The starting design is a 66-residue minibinder that lays a loop along a strand of the Spiroplasma 16S rRNA methyltransferase RsmD, with its first and third helices touching the surface nearby. All structures and binding effects here come from calculation, not experiment.

Target: MNIIGGTLKGKKLITLEGKDTRPTLTRIKENIFNILQNYSQFTDLIVVDVFAGSGSLALESLSRQAKFAYLNDSNLEACKIIKRNIANCRFDKITLVSNVDYQTFFKTFKTKLDLLFIDPPFADITCQQWILDYCQKHNLLNPKALIVLETNVYLKDLSLNSDFTILSEKKYGKIYITIIQYQKQ

Starting design: MSDDEADDERADAAIRAIVVAYLNGEITVEQMLAQLAARGVNLIITSDDPETQRSAMQTYYDHFLR

The two are predicted to dock like this:
Amino acid sequence: MNIIGGTLKGKKLITLEGKDTRPTLTRIKENIFNILQNYSQFTDLIVVDVFAGSGSLALESLSRQAKFAYLNDSNLEACKIIKRNIANCRFDKITLVSNVDYQTFFKTFKTKLDLLFIDPPFADITCQQWILDYCQKHNLLNPKALIVLETNVYLKDLSLNSDFTILSEKKYGKIYITIIQYQKQ
Amino acid sequence: MSDDEADDERADAAIRAIVVAYLNGEITVEQMLAQLAARGVNLIITSDDPETQRSAMQTYYDHFLR
Repeated sequence: MNIIGGTLKGKKLITLEGKDTRPTLTRIKENIFNILQNYSQFTDLIVVDVFAGSGSLALESLSRQAKFAYLNDSNLEACKIIKRNIANCRFDKITLVSNVDYQTFFKTFKTKLDLLFIDPPFADITCQQWILDYCQKHNLLNPKALIVLETNVYLKDLSLNSDFTILSEKKYGKIYITIIQYQKQ
Repeated sequence: MSDDEADDERADAAIRAIVVAYLNGEITVEQMLAQLAARGVNLIITSDDPETQRSAMQTYYDHFLR
């Protein structure tokens, strides 16, 4: 997977399994950022990628001049890949990497975020709901914070209250990408 | 303050003290990481440069520990 835009456009990222960068995954990332840039210029944003994998989404945000990115993955091998990609991008000073489960990450996160990626490697729909509920309850979202959710096409139980506005909901084969914005001050 | 909130604050204070000890030069980055890991905080160091390590930990302090 490559960085698509910003200061590191074209930079190649290492993937966990050495899989080809499939055109579908690159197209999904391109479409996500095309939508996000309608609602943000990325400068000064605090980014969180709680299931970071290779770090592709967070590192793309930094290439587009986000202020800082927190990258987490409970898979240690993913964290090793994230470390290599950060070093190759020279983003060491504007990143923090952790290797914890997603609940521990948010329970220890004590500030507010502007852009949140929730892309779990499994079809655990309770995960996305828990994260949204926890962030809202514990005031972890800045006004107008953007949240990008990847789900399967059969996710039926995600509840959003009136503090969230759906900006986009698109299907890419079996992948459903939803972008929401937090409206409460 | 509930008992759960008081316990969380004591745990946060311990983590905060470990990071402050590193930032004050009292312990090494390796010692800090080991002490944090013992408390479930697994941070991955992404640079060998001491100033970059320090900057990342200052940001961690500011954003996670207040």

Binder loop residues N42 and I44 form backbone hydrogen bonds with target N99 and V97. The third helix runs from target D92 and K93 across L96 and F68 to Y70 and T111, while D12 of the first helix forms a salt bridge with target K110. Every substitution is in the binder, and each variant is compared with the working design, the best so far.

The first variant is A56V, where the third-helix alanine only grazes target T95 and L96. Predicted binding is improved, and the substitution is kept. Valine packs against target K93 and L96, probably filling space that alanine leaves open. Binder T46 gains a hydrogen bond to target D92, while binder I44 loses contact with target K83.

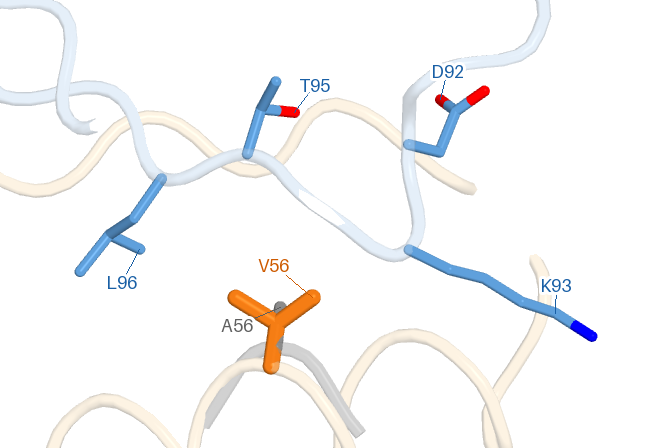
A56V beside target K93, T95 and L96, with the old side chain gray, the new one orange and target residues blue. Only one of the repeated predictions is pictured each time, with dashes for its possible hydrogen bonds; some don't hold up in repeat predictions, and the text doesn't count them.

I44E comes with V56N. Loop residue I44 rests against target C79, V97 and N99, and V56 against target K93 and L96. The calculation strongly disfavors the pair, which is dropped. No reliable pose emerges, so new contacts cannot be read; burying charged or polar groups at these sites is plausibly costly.

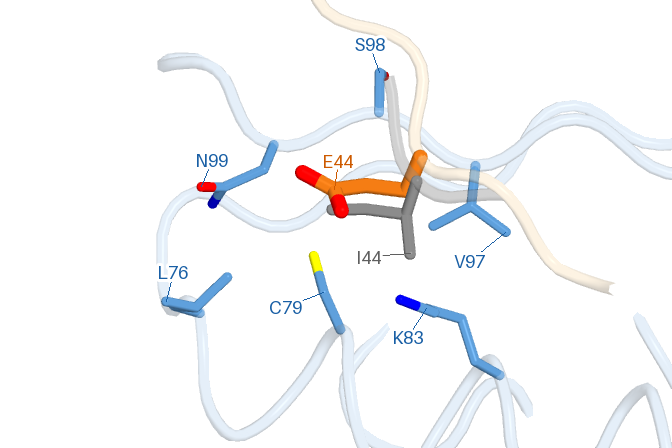
I44E among target C79, K83, V97 and N99.

N42S and L43N alter the loop, where N42 hydrogen-bonds to target N99 and L43 skims target V97 and S98. Predicted binding is much weaker, and the working design stands. The binder cannot be placed with confidence. Either substitution might unsettle the loop's pairing with the target strand.

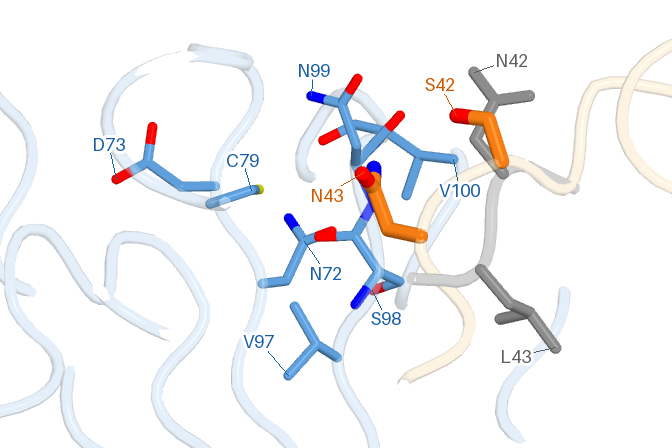
N42S and L43N, overlaid on the earlier design's pose, near target V97, S98 and N99.

Next are I45M and H63Q. The backbone of loop residue I45 hydrogen-bonds to target K83, while third-helix H63 packs and hydrogen-bonds with target Y70 and T111. The calculation favors this variant, and both substitutions carry forward. M45 keeps its bond, Q63 retains only the bond to Y70, and binder N42 gains a hydrogen bond to target N99. These contacts do not clearly explain the gain.

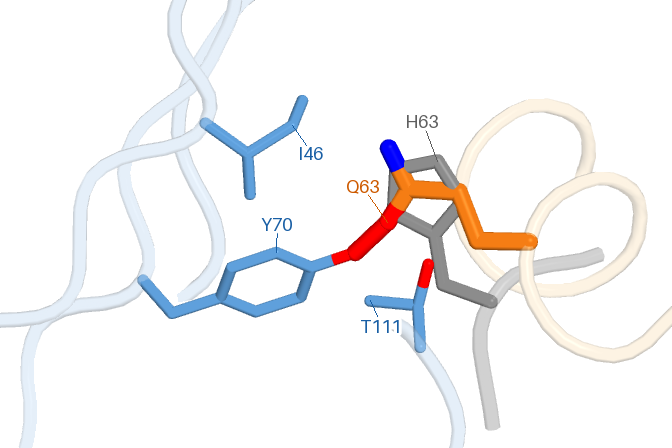
H63Q with target I46, Y70 and T111.

G40I is paired with N42H. The loop glycine lies lightly against target V100 and T104, and N42 both packs and hydrogen-bonds with target N99. Predicted binding is sharply reduced, so neither is kept. The model gives no dependable placement. The loop may need glycine's flexibility, asparagine's hydrogen bonding, or both.

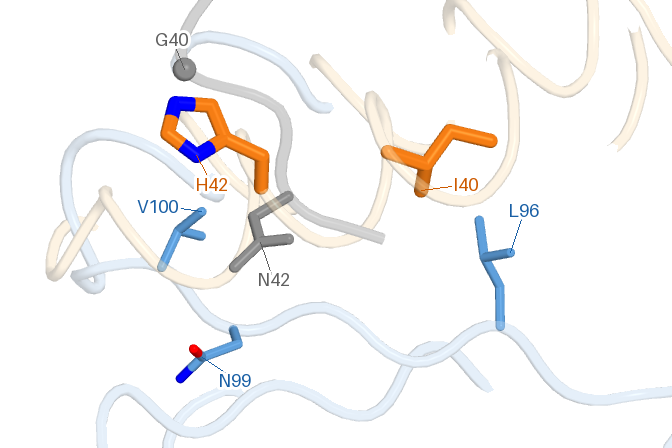
G40I and N42H, overlaid on the earlier design's pose, near target L96, N99 and V100.

F64V changes the end of the third helix, where the phenylalanine now only brushes target T108 and K110. Predicted binding is much stronger, so V64 joins the working design. It settles against target Y70, F109 and K110, suggesting that a smaller side chain fits where the large ring sits poorly.

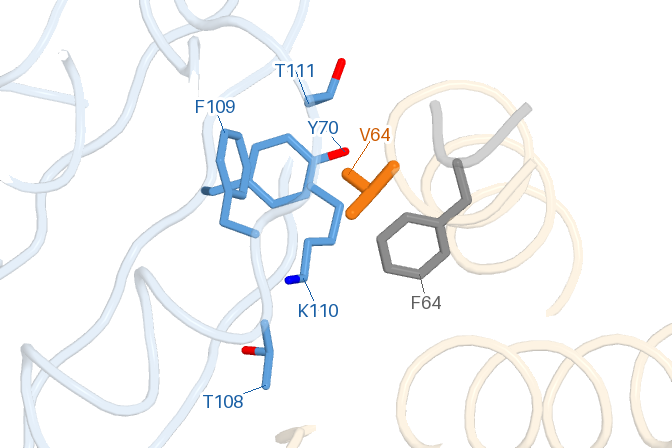
F64V beside target Y70, T108, F109 and K110.

Y22L and V64N follow. First-helix Y22 has no lasting contact with the target, whereas V64 meets target Y70, F109 and K110. Predicted binding is essentially unchanged, and the working design keeps Y22 and V64. L22 also stays off the interface. N64 hydrogen-bonds to target Y70 and the backbone of K110, and binder Q63 gains contact with target T111. Polar bonds may make up for the lost valine packing.

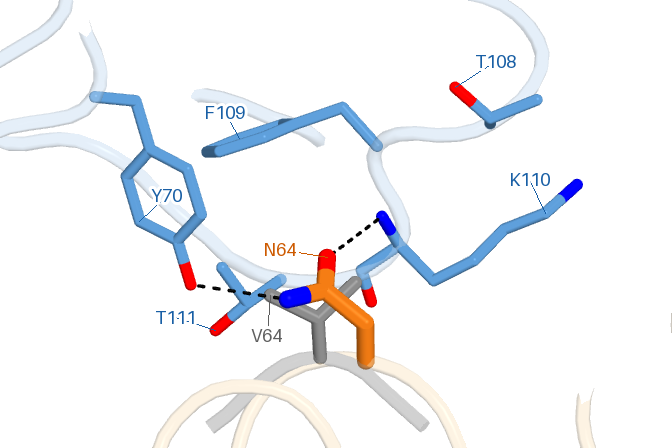
V64N with target Y70, F109, K110 and T111.

D8H is combined with I44Q. First-helix D8 makes no consistent target contact, while I44 packs against target C79 and V97 and pairs with the V97 backbone. The variant is heavily disfavored by the calculation and set aside. H8 remains clear of the target. Q44 keeps the backbone bond and touches target V97 and N99 but not C79, and binder M45 loses its bond to target K83. A polar amide in a hydrophobic site is the likelier cause, although D8H is not tested separately.

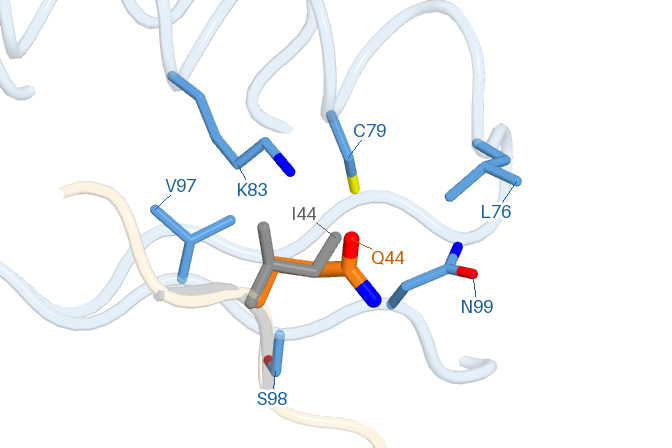
I44Q among target C79, K83, V97 and N99.

T52W replaces a third-helix threonine that lies against target D92 and K93. Predicted binding is far weaker, and T52 stays. Tryptophan touches the same two residues, but binder T46 loses its hydrogen bond to target D92 and binder V64 loses contact with target K110. The bulky ring probably shifts how the helix and neighboring loop sit.

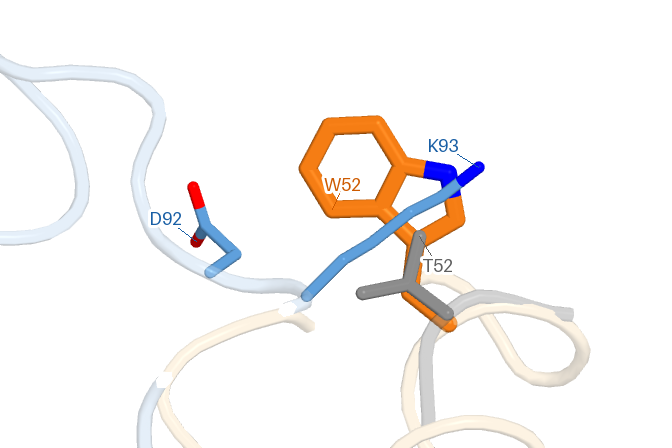
T52W beside target D92 and K93.

A11L and D12V are neighbors on the first helix, where A11 has no stable target contact and D12 forms the salt bridge with target K110. Together they improve predicted binding, and both enter the working design. L11 reaches target T108, and V12 leans on K110. Along the same helix, E5 gains a salt bridge with target K137, D8 meets target K107 and I15 meets target T108. This broader contact appears to outweigh the lost salt bridge, though neither substitution can be credited alone.

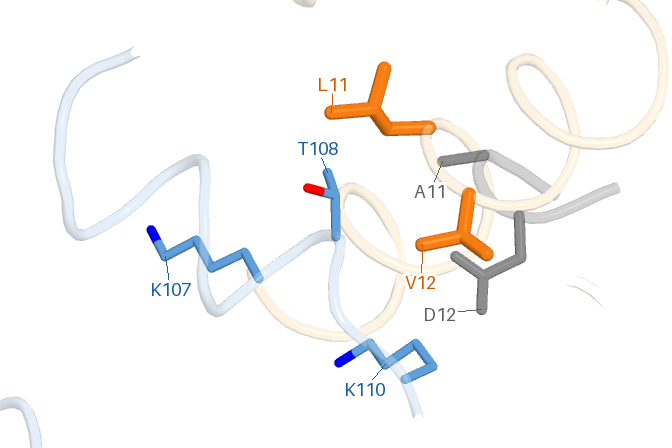
A11L and D12V with target K107, T108 and K110.

Y60R and Q63W change the third helix. Y60 rests on target Y70 and L96; Q63 packs and hydrogen-bonds with Y70, and its backbone bonds to target T111. The calculation disfavors the pair, leaving the working design as it is. R60 keeps both packing partners, adds target F109 and bonds to the backbones of T108 and F109, while W63 touches only target K110. Binder D8 gains a salt bridge with target K107, but binder T46 and T52 let go of target D92, and binder V64 leaves Y70. The losses around Y70 and D92 may cost more than the new bonds return.

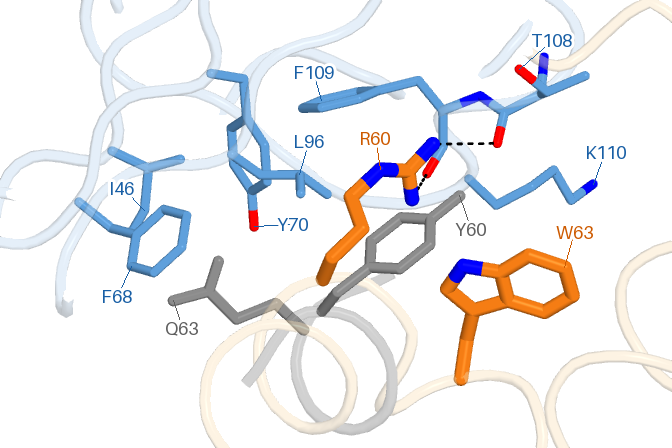
Y60R and Q63W near target Y70, L96, T108, F109 and K110.

L43M comes with V64Q. Loop residue L43 touches target S98, and V64 sits against target Y70, F109 and K110. Predicted binding stays about level, and neither is adopted. M43 contacts target L96 instead. Q64 packs against target Y70, F109 and T111 and hydrogen-bonds to Y70 and the backbones of K110 and T111, while binder Q63 loses its bond to T111. As with asparagine, an amide at position 64 seems to find enough partners to match valine.

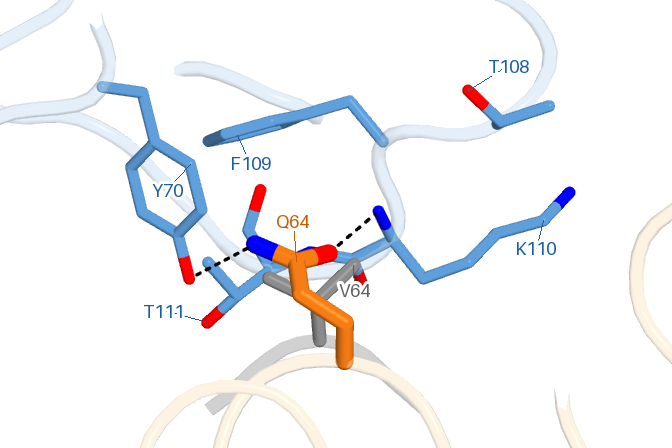
V64Q with target Y70, F109, K110 and T111.

L43I alone swaps the leucine beside target S98 for its isomer. The calculation shows no real preference, so L43 remains. Like methionine, isoleucine contacts target L96, suggesting that this position accepts several hydrophobic shapes.

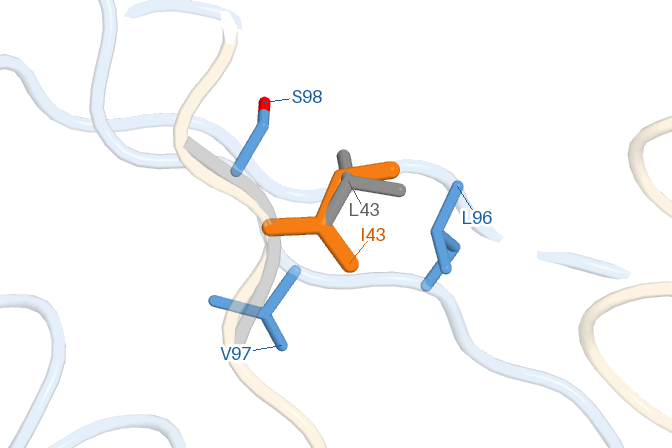
L43I beside target L96, V97 and S98.

L43T and Y60Q replace the leucine at target S98 and the tyrosine spanning target Y70 and L96. Predicted binding is reduced, and the pair is dropped. T43 only skims target L96 and V97, and Q60 keeps L96 but loses Y70. Thinner packing at either site could account for the decline.

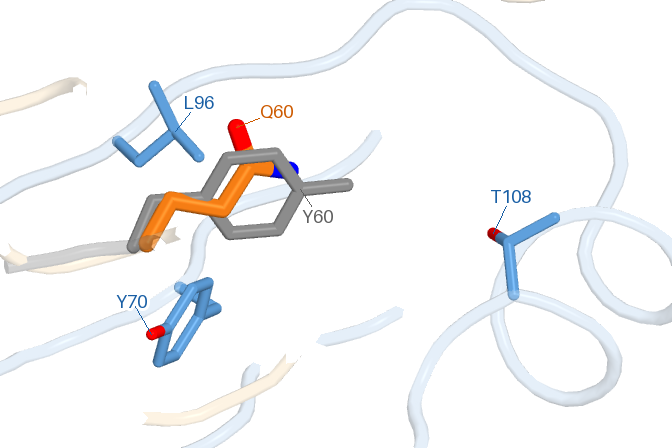
Y60Q with target Y70, L96 and T108.

G40L changes only the loop glycine that grazes target V100 and T104. This variant is strongly disfavored by the calculation, and G40 is retained. No trustworthy pose is found. Here, as in the variant carrying G40I, a bulky side chain may crowd the loop or prevent a backbone turn that glycine allows.

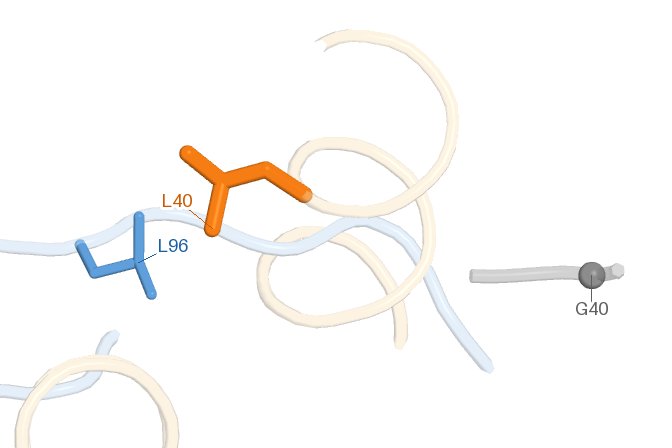
G40L, overlaid on the earlier design's pose, with target L96.

The best design overall carries A11L, D12V, I45M, A56V, H63Q and F64V. Its predicted binding is much stronger than that of the starting design, and its interface is modelled with confidence.

Final design: MSDDEADDERLVAAIRAIVVAYLNGEITVEQMLAQLAARGVNLIMTSDDPETQRSVMQTYYDQVLR

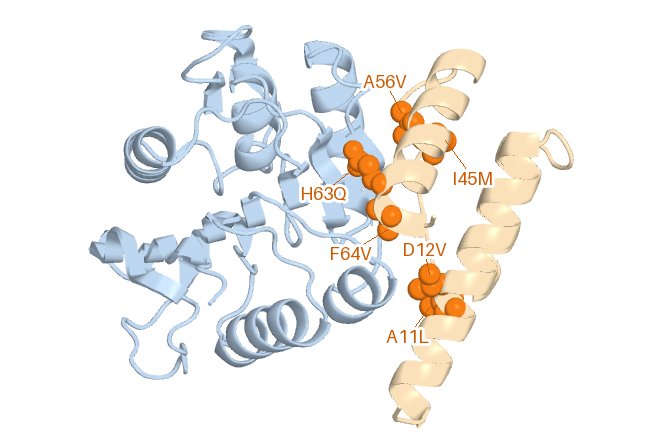
The final complex, with the target pale blue, the binder pale orange and side chains that differ from the start as orange spheres.

The predictions favor a binder whose loop pairs with target N99 and V97 through the backbones of N42 and I44, with glycine at position 40 and a hydrophobic side chain at 44 against target C79 and V97. Position 43 accepts leucine, isoleucine or methionine. On the third helix, they favor a small threonine at 52 beside target D92 and K93, valine at 56 against target K93 and L96, and a side chain smaller than phenylalanine at 64, either valine or an amide that can bond to target Y70. Binder Y60 and Q63 at target Y70, and hydrophobic L11 and V12 against target T108 and K110, also belong to the favored pattern, although the evidence comes from paired substitutions. The calculations argue against bulk at 40 or 52 and, less directly, against replacing N42 or putting polar side chains at 43 or 44.